# Nanobody side chains and the toxin YoeB

The target is the bacterial toxin YoeB.

Target sequence: MRDVRFRPTGWEDYLYWQTTNKQLAKKINRLISEIQRDPFTGIGKPEPLKGDLSGYWSRRIDDEHRLVYRADDKQVVIIKARYHY

Starting nanobody sequence: QVQLQESGGGLVQPGGSLRLSCAASGFVYDDFVNSWVRQAPGEGREWVSDINNDSSKIYYADSVKGRFTIARDNVKNTLYLLMDSLKSDDTAVYYCAREIFGPPRAELRIYWGQGTQVTVSS

Every structure and outcome here is a computer prediction, and none has been tested by experiment.

## CDR2 and the target's R5

The starting nanobody is our template, the design against which a swap is judged. What happens if we trade its CDR2 tyrosine for glutamine, in the swap Y59Q?

Prediction: The design ranks far worse. In the template, the binder's Y59 rests against the target's R5 and Q75 and hydrogen bonds to Q75. Glutamine can also form hydrogen bonds, but it has no broad ring to lay against an arginine, and the nanobody can no longer be placed reliably on the target. We may infer that the ring matters.

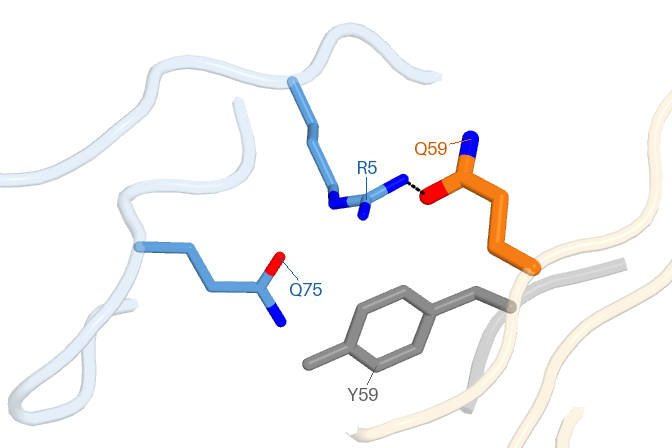
The Y59Q swap, with the old side chain in gray, the new one in orange, and target residues R5 and Q75 in blue. The close-ups each come from a single predicted structure, whose polar contacts are dashed; the text counts only contacts that most of the models share.

What if the same position holds only a methyl group, as in Y59A?

Prediction: This swap is predicted to be severely damaging. Alanine has neither the surface to cover the target's R5 and Q75 nor a side chain that can hydrogen bond. No dependable bound arrangement emerges, and the template keeps Y59.

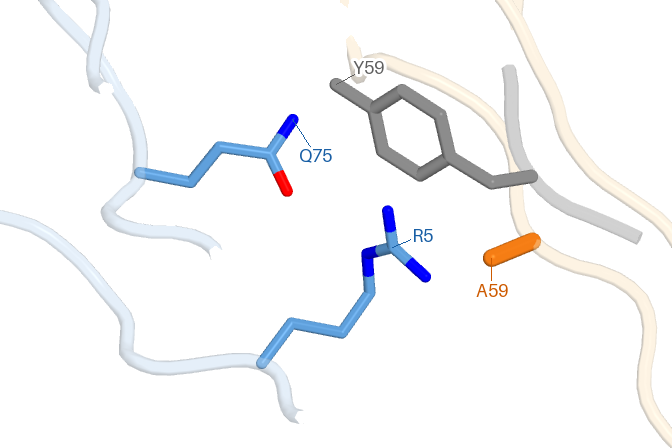
Y59A beside the target's R5 and Q75.

## Along CDR3

How does the interface respond to a reversal of charge in CDR3, E99R?

Prediction: Binding is predicted to diminish sharply. The binder's E99 forms a salt bridge with the target's R7, and it both touches and hydrogen bonds to the target's Y56. With arginine, the placement of the nanobody becomes uncertain. A likely reason is that a positive charge now stands where R7 had a negative partner.

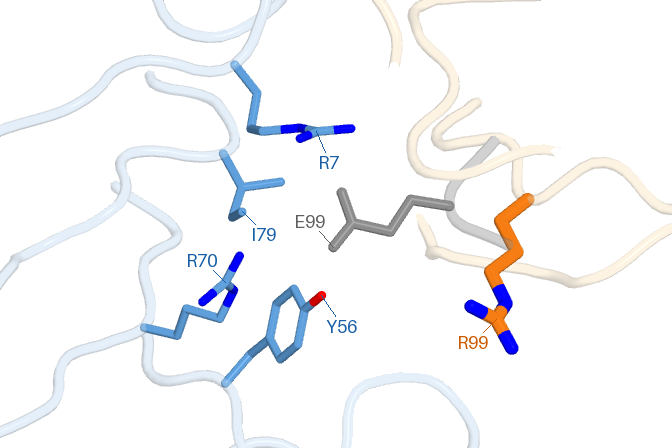
E99R among target residues R7, Y56, R70 and I79.

Leucine and isoleucine contain the same atoms. What does rearranging them through I110L do?

Prediction: The design is a poorer predicted binder. The binder's I110 nestles against the target's L53 and Y56, whereas the leucine version yields no trustworthy complex. Both residues are hydrophobic, so shape is the probable difference: isoleucine branches nearer the backbone and may fit this surface more closely.

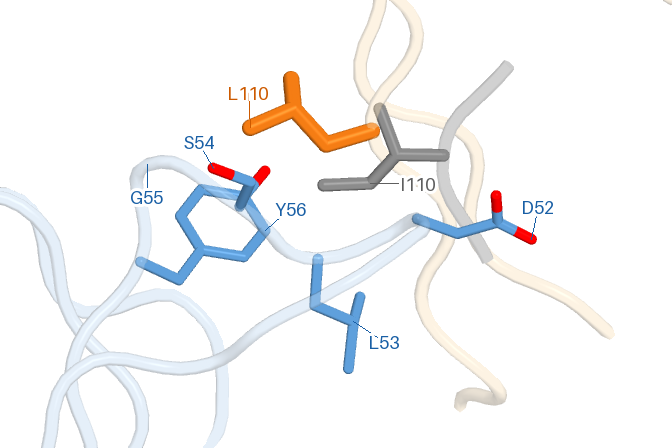
I110L with the target's stretch from D52 to Y56.

Suppose we replace a large aromatic residue with a small polar one. How does F101S fare?

Prediction: The swap is predicted to be tolerated, ranking about level with the template. The binder's F101 lies against the target's T9 and I79, while serine only grazes T9. The binder's E99 also stops leaning on the target's Y56. The ring at 101 apparently adds little overall, but serine brings no gain, so the template is unchanged.

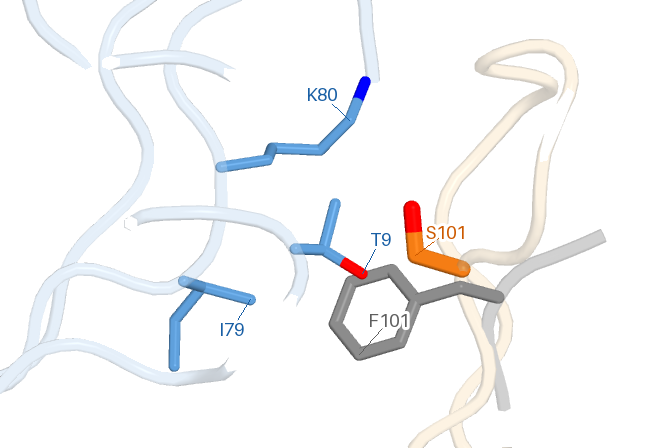
F101S near the target's T9, I79 and K80.

## Facing the target's arginines

What comes of placing serine in CDR2 instead, with D50S?

Prediction: This design ranks far below the template. The binder's D50 forms salt bridges with the target's R5, R7 and R70, supplying a negative charge to a cluster of positive ones. Serine cannot offset that charge, which probably explains why the design finds no convincing way to sit on the target.

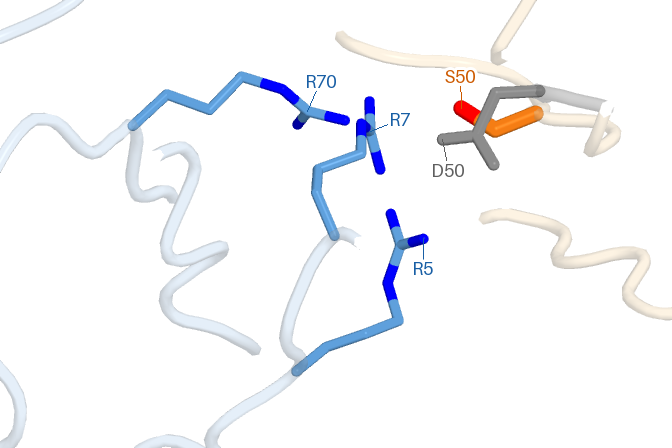
D50S laid onto the template's pose, with target residues R5, R7 and R70.

Glutamine has roughly the size and shape of glutamate. What should we expect from E99Q?

Prediction: The result is a much poorer predicted binder, with no well-defined bound position. In principle an amide could still hydrogen bond to the target's Y56, but it cannot form a salt bridge with the target's R7. Because the size hardly changes, this comparison points to the negative charge as the important feature of the binder's E99.

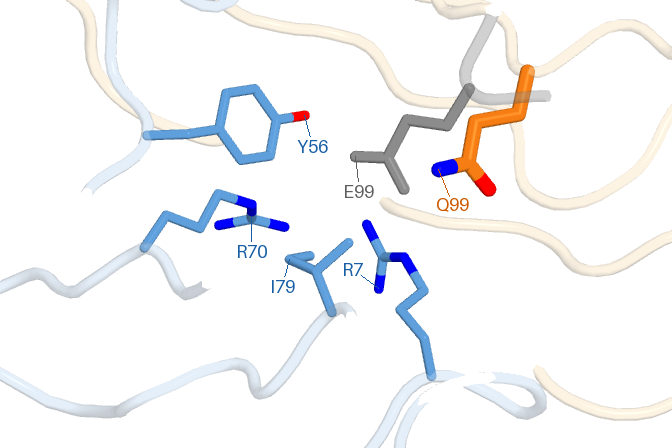
E99Q superimposed on the template's pose, with the target's R7, Y56, R70 and I79.

## The middle of CDR3

What happens when a small CDR3 residue becomes long and positively charged, as in A106K?

Prediction: The swap is predicted to boost binding. The binder's A106 makes a backbone hydrogen bond to the target's K80. Lysine keeps that bond and adds a salt bridge to E12, on a target helix. The gain plausibly comes from reaching an acid that alanine leaves unused. This design becomes the template.

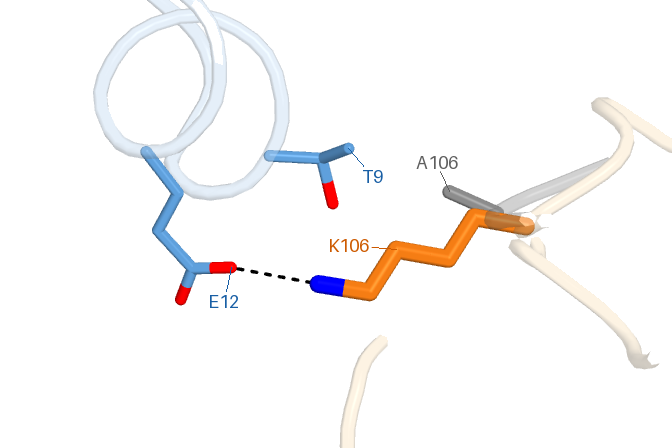
A106K alongside target residues T9 and E12.

With K106 in place, what does the more flexible side chain of L108M do?

Prediction: The design ranks about the same. The binder's L108 contacts the target's L53 and I79. Methionine keeps both and also reaches the target's Y56 and V68, while the binder's E99 loses its packing against Y56. Touching more residues need not improve a design, perhaps because a flexible chain pays a price for being held still. The template retains L108.

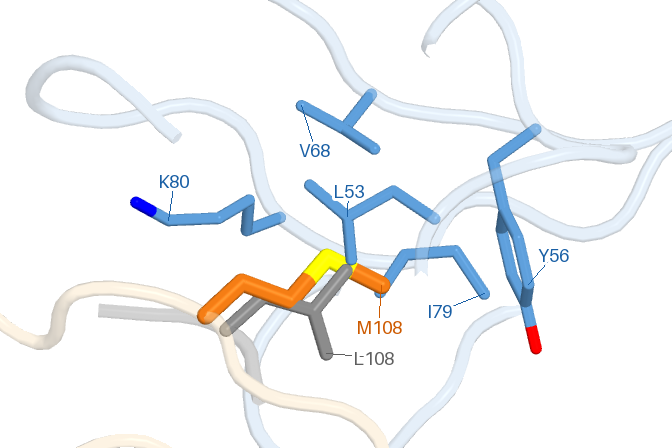
L108M amid the target's L53, Y56, V68, I79 and K80.

And if the ring at position 101 gives way to a branched aliphatic side chain, F101I?

Prediction: This swap is predicted to be advantageous. In the current template, F101 touches the target's T9, I79 and K80, and isoleucine settles against T9. Nearby, the binder's K106 gains a salt bridge with the target's D13 and contact with Y83, though it also approaches the like charge of the target's R82. The binder's E99 no longer packs against the target's Y56.

Since serine is tolerated here, the ring seems dispensable, and isoleucine may help by letting the loop position K106 more favorably. The new template carries F101I+A106K.

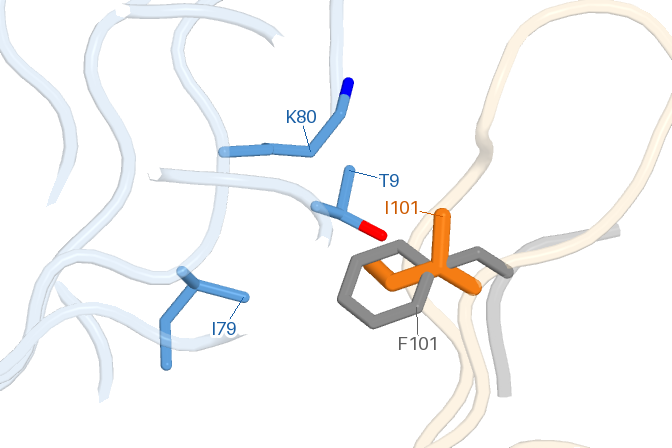
F101I next to target residues T9, I79 and K80.

## The ends of CDR3

How does this template take a small polar residue at position 110, I110S?

Prediction: It ranks far worse with the swap. Isoleucine offers a nonpolar surface to the target's L53 and Y56, and serine leaves the complex without a reliable arrangement. Taken with the milder setback from leucine, this suggests that the site needs hydrophobic bulk and is also particular about its shape.

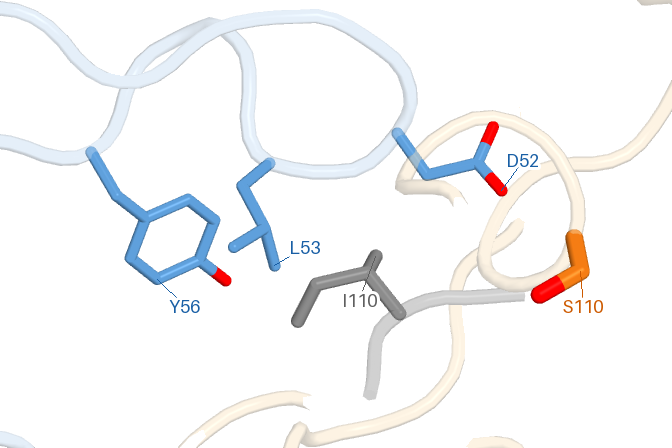
I110S overlaid on the template's pose, beside the target's D52, L53 and Y56.

At the other end of the loop, what is the effect of E99S?

Prediction: The swap is predicted to diminish binding greatly. Here the binder's E99 lies against the target's R7 and I79, with a salt bridge to R7 and a hydrogen bond to Y56. Serine manages only a hydrogen bond to R7. The salt bridges from binder D50 to target R7 and from binder K106 to target E12 also disappear, so E99 may help hold other charged pairs in alignment.

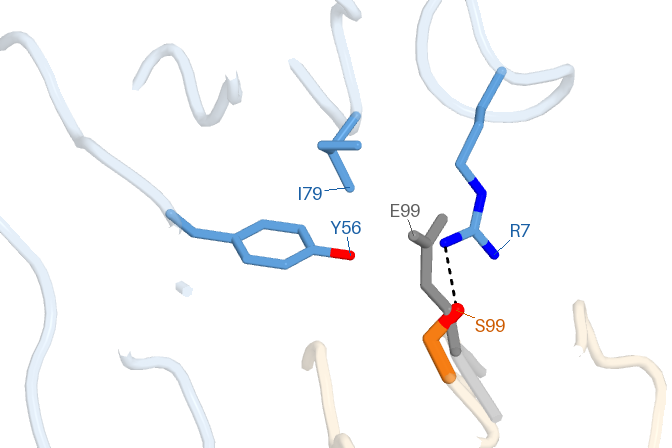
E99S with the target's R7, Y56 and I79.

## CDR2 and the arginine cluster

The binder's Y59 neighbors a target arginine. What if we put an acid there, with Y59E?

Prediction: The design is a far poorer predicted binder. Glutamate stays against the target's R5 and does form a salt bridge with it, but gives up the packing and hydrogen bond with Q75. The binder's framework residue W47 also loses touch with the target's G55 and Y56 and picks up Q75.

A new salt bridge, then, can accompany a worse interface. Glutamine, alanine and glutamate all fall short here, suggesting that tyrosine helps seat this side of the nanobody.

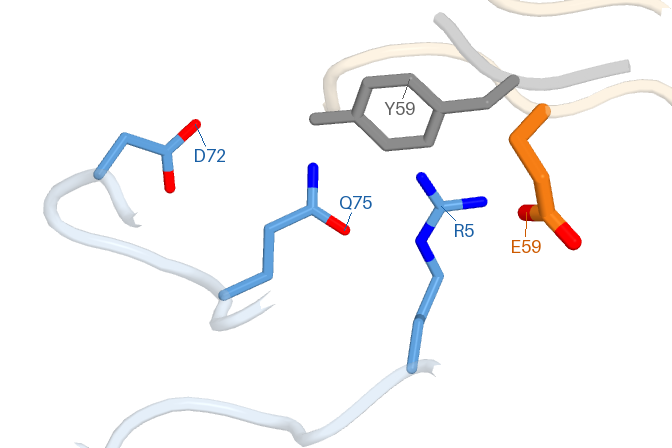
Y59E near target residues R5, D72 and Q75.

What about a longer, neutral side chain facing the arginines, as in D50Q?

Prediction: This swap is predicted to be highly damaging. Glutamine cannot reproduce the salt bridges from the binder's D50 to the target's R5, R7 and R70, and no credible complex results. A small neutral residue and a larger one both fare badly, so the missing charge is the simplest explanation. The template remains F101I+A106K.

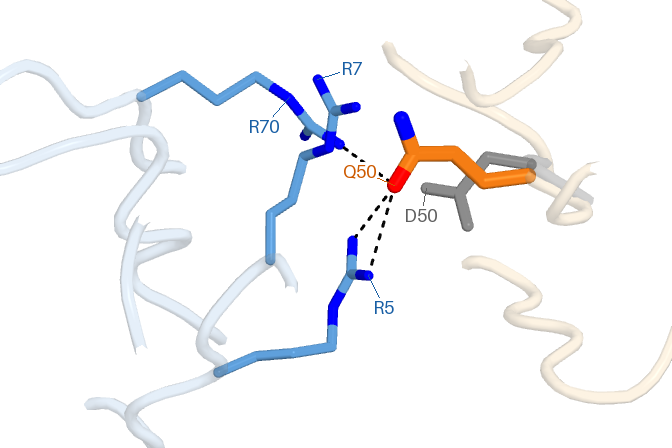
D50Q with the target's R5, R7 and R70.

## CDR1 and the start of CDR3

What does a bulky ring do in CDR1, through V33F?

Prediction: The design ranks better. The binder's V33 touches the target's R7, and phenylalanine preserves that contact while extending to the target's P8. Aromatic rings often pair well with proline and arginine, so the wider coverage is a reasonable explanation. The template now carries V33F+F101I+A106K.

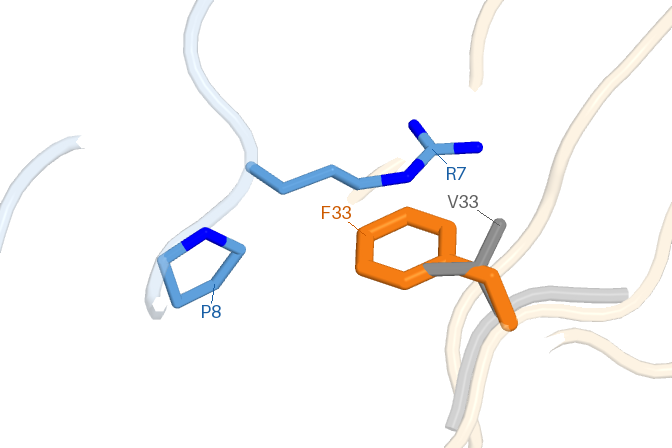
V33F beside target residues R7 and P8.

With F33 now against the target's R7, how does E99R fare?

Prediction: It again ranks far worse than its template. The binder's glutamate provides a salt bridge to the target's R7 and a hydrogen bond to Y56, and with arginine the nanobody has no assured position. The swaps adopted elsewhere evidently do not make up for reversing this charge.

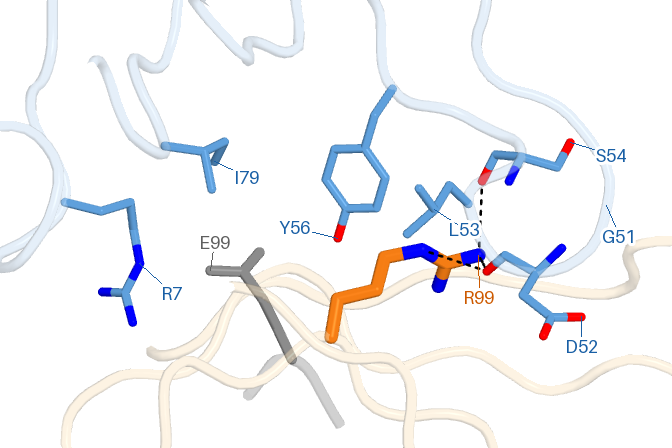
E99R with target residues including R7, D52, L53, Y56 and I79.

The binder's G102 has no side chain. What happens if it gains one, through G102L?

Prediction: The design is a better predicted binder and becomes the template. Neither glycine nor leucine makes lasting contact with the target. Elsewhere, the binder's K106 gains packing against the target's T9 and D13, while the binder's I101 and L108 lose the contact with the target's I79 that they have in the preceding template. Leucine may restrict the shape of the loop, but the contacts alone do not explain the gain.

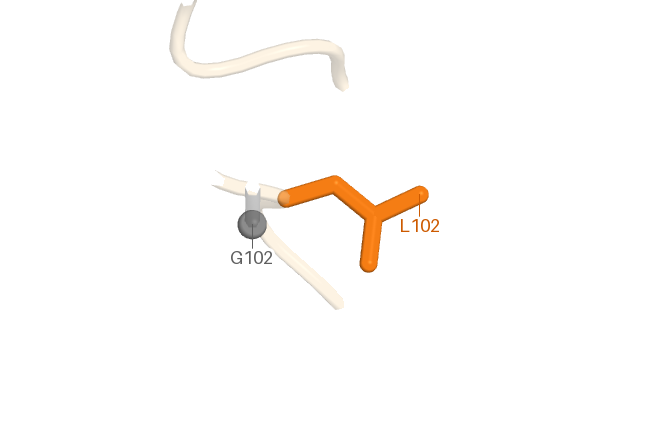
G102L, with no target residue near enough to be drawn.

## The interface as a whole

The best design of the series is V33F+F101I+G102L+A106K. It ranks far better than the starting nanobody, and its interface is predicted with confidence.

Final sequence: QVQLQESGGGLVQPGGSLRLSCAASGFVYDDFFNSWVRQAPGEGREWVSDINNDSSKIYYADSVKGRFTIARDNVKNTLYLLMDSLKSDDTAVYYCAREIILPPRKELRIYWGQGTQVTVSS

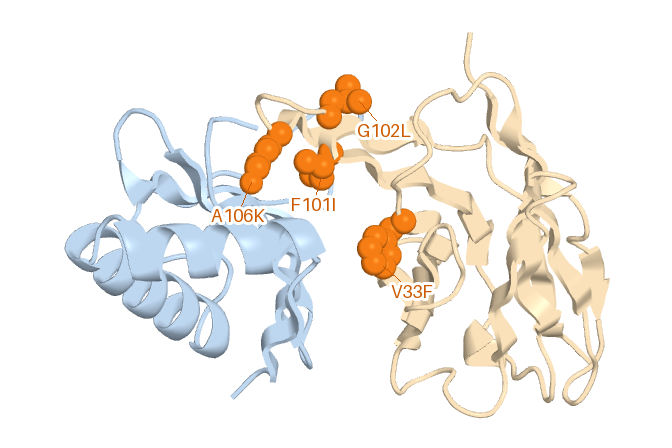
The whole final complex, with the target in pale blue, the binder in pale orange, and the side chains of V33F+F101I+G102L+A106K as orange spheres.

So what does YoeB want from a binder? The predictions favor acids facing its arginines: aspartate at binder position 50 for the target's R5, R7 and R70, and glutamate at 99 for the target's R7 and Y56. They also favor tyrosine at 59 against the target's R5, and isoleucine at 110 against its L53 and Y56. These positions appear to carry the interface, since every replacement tried ranks worse.

Around them, the predictions favor phenylalanine at binder position 33 to cover the target's R7 and P8, and lysine at 106 to reach its E12 and D13. Isoleucine at 101 and leucine at 102 also help, possibly by shaping CDR3, while 108 accepts either leucine or methionine. The binder's framework residues R45, W47 and W112 touch the target as well, as do its K57 and R105, but no swap tests their importance.

What the predictions disfavor is neutralizing either acid, reversing the charge at 99, changing the shape or nonpolar character of I110, and giving up Y59, even in exchange for a salt bridge.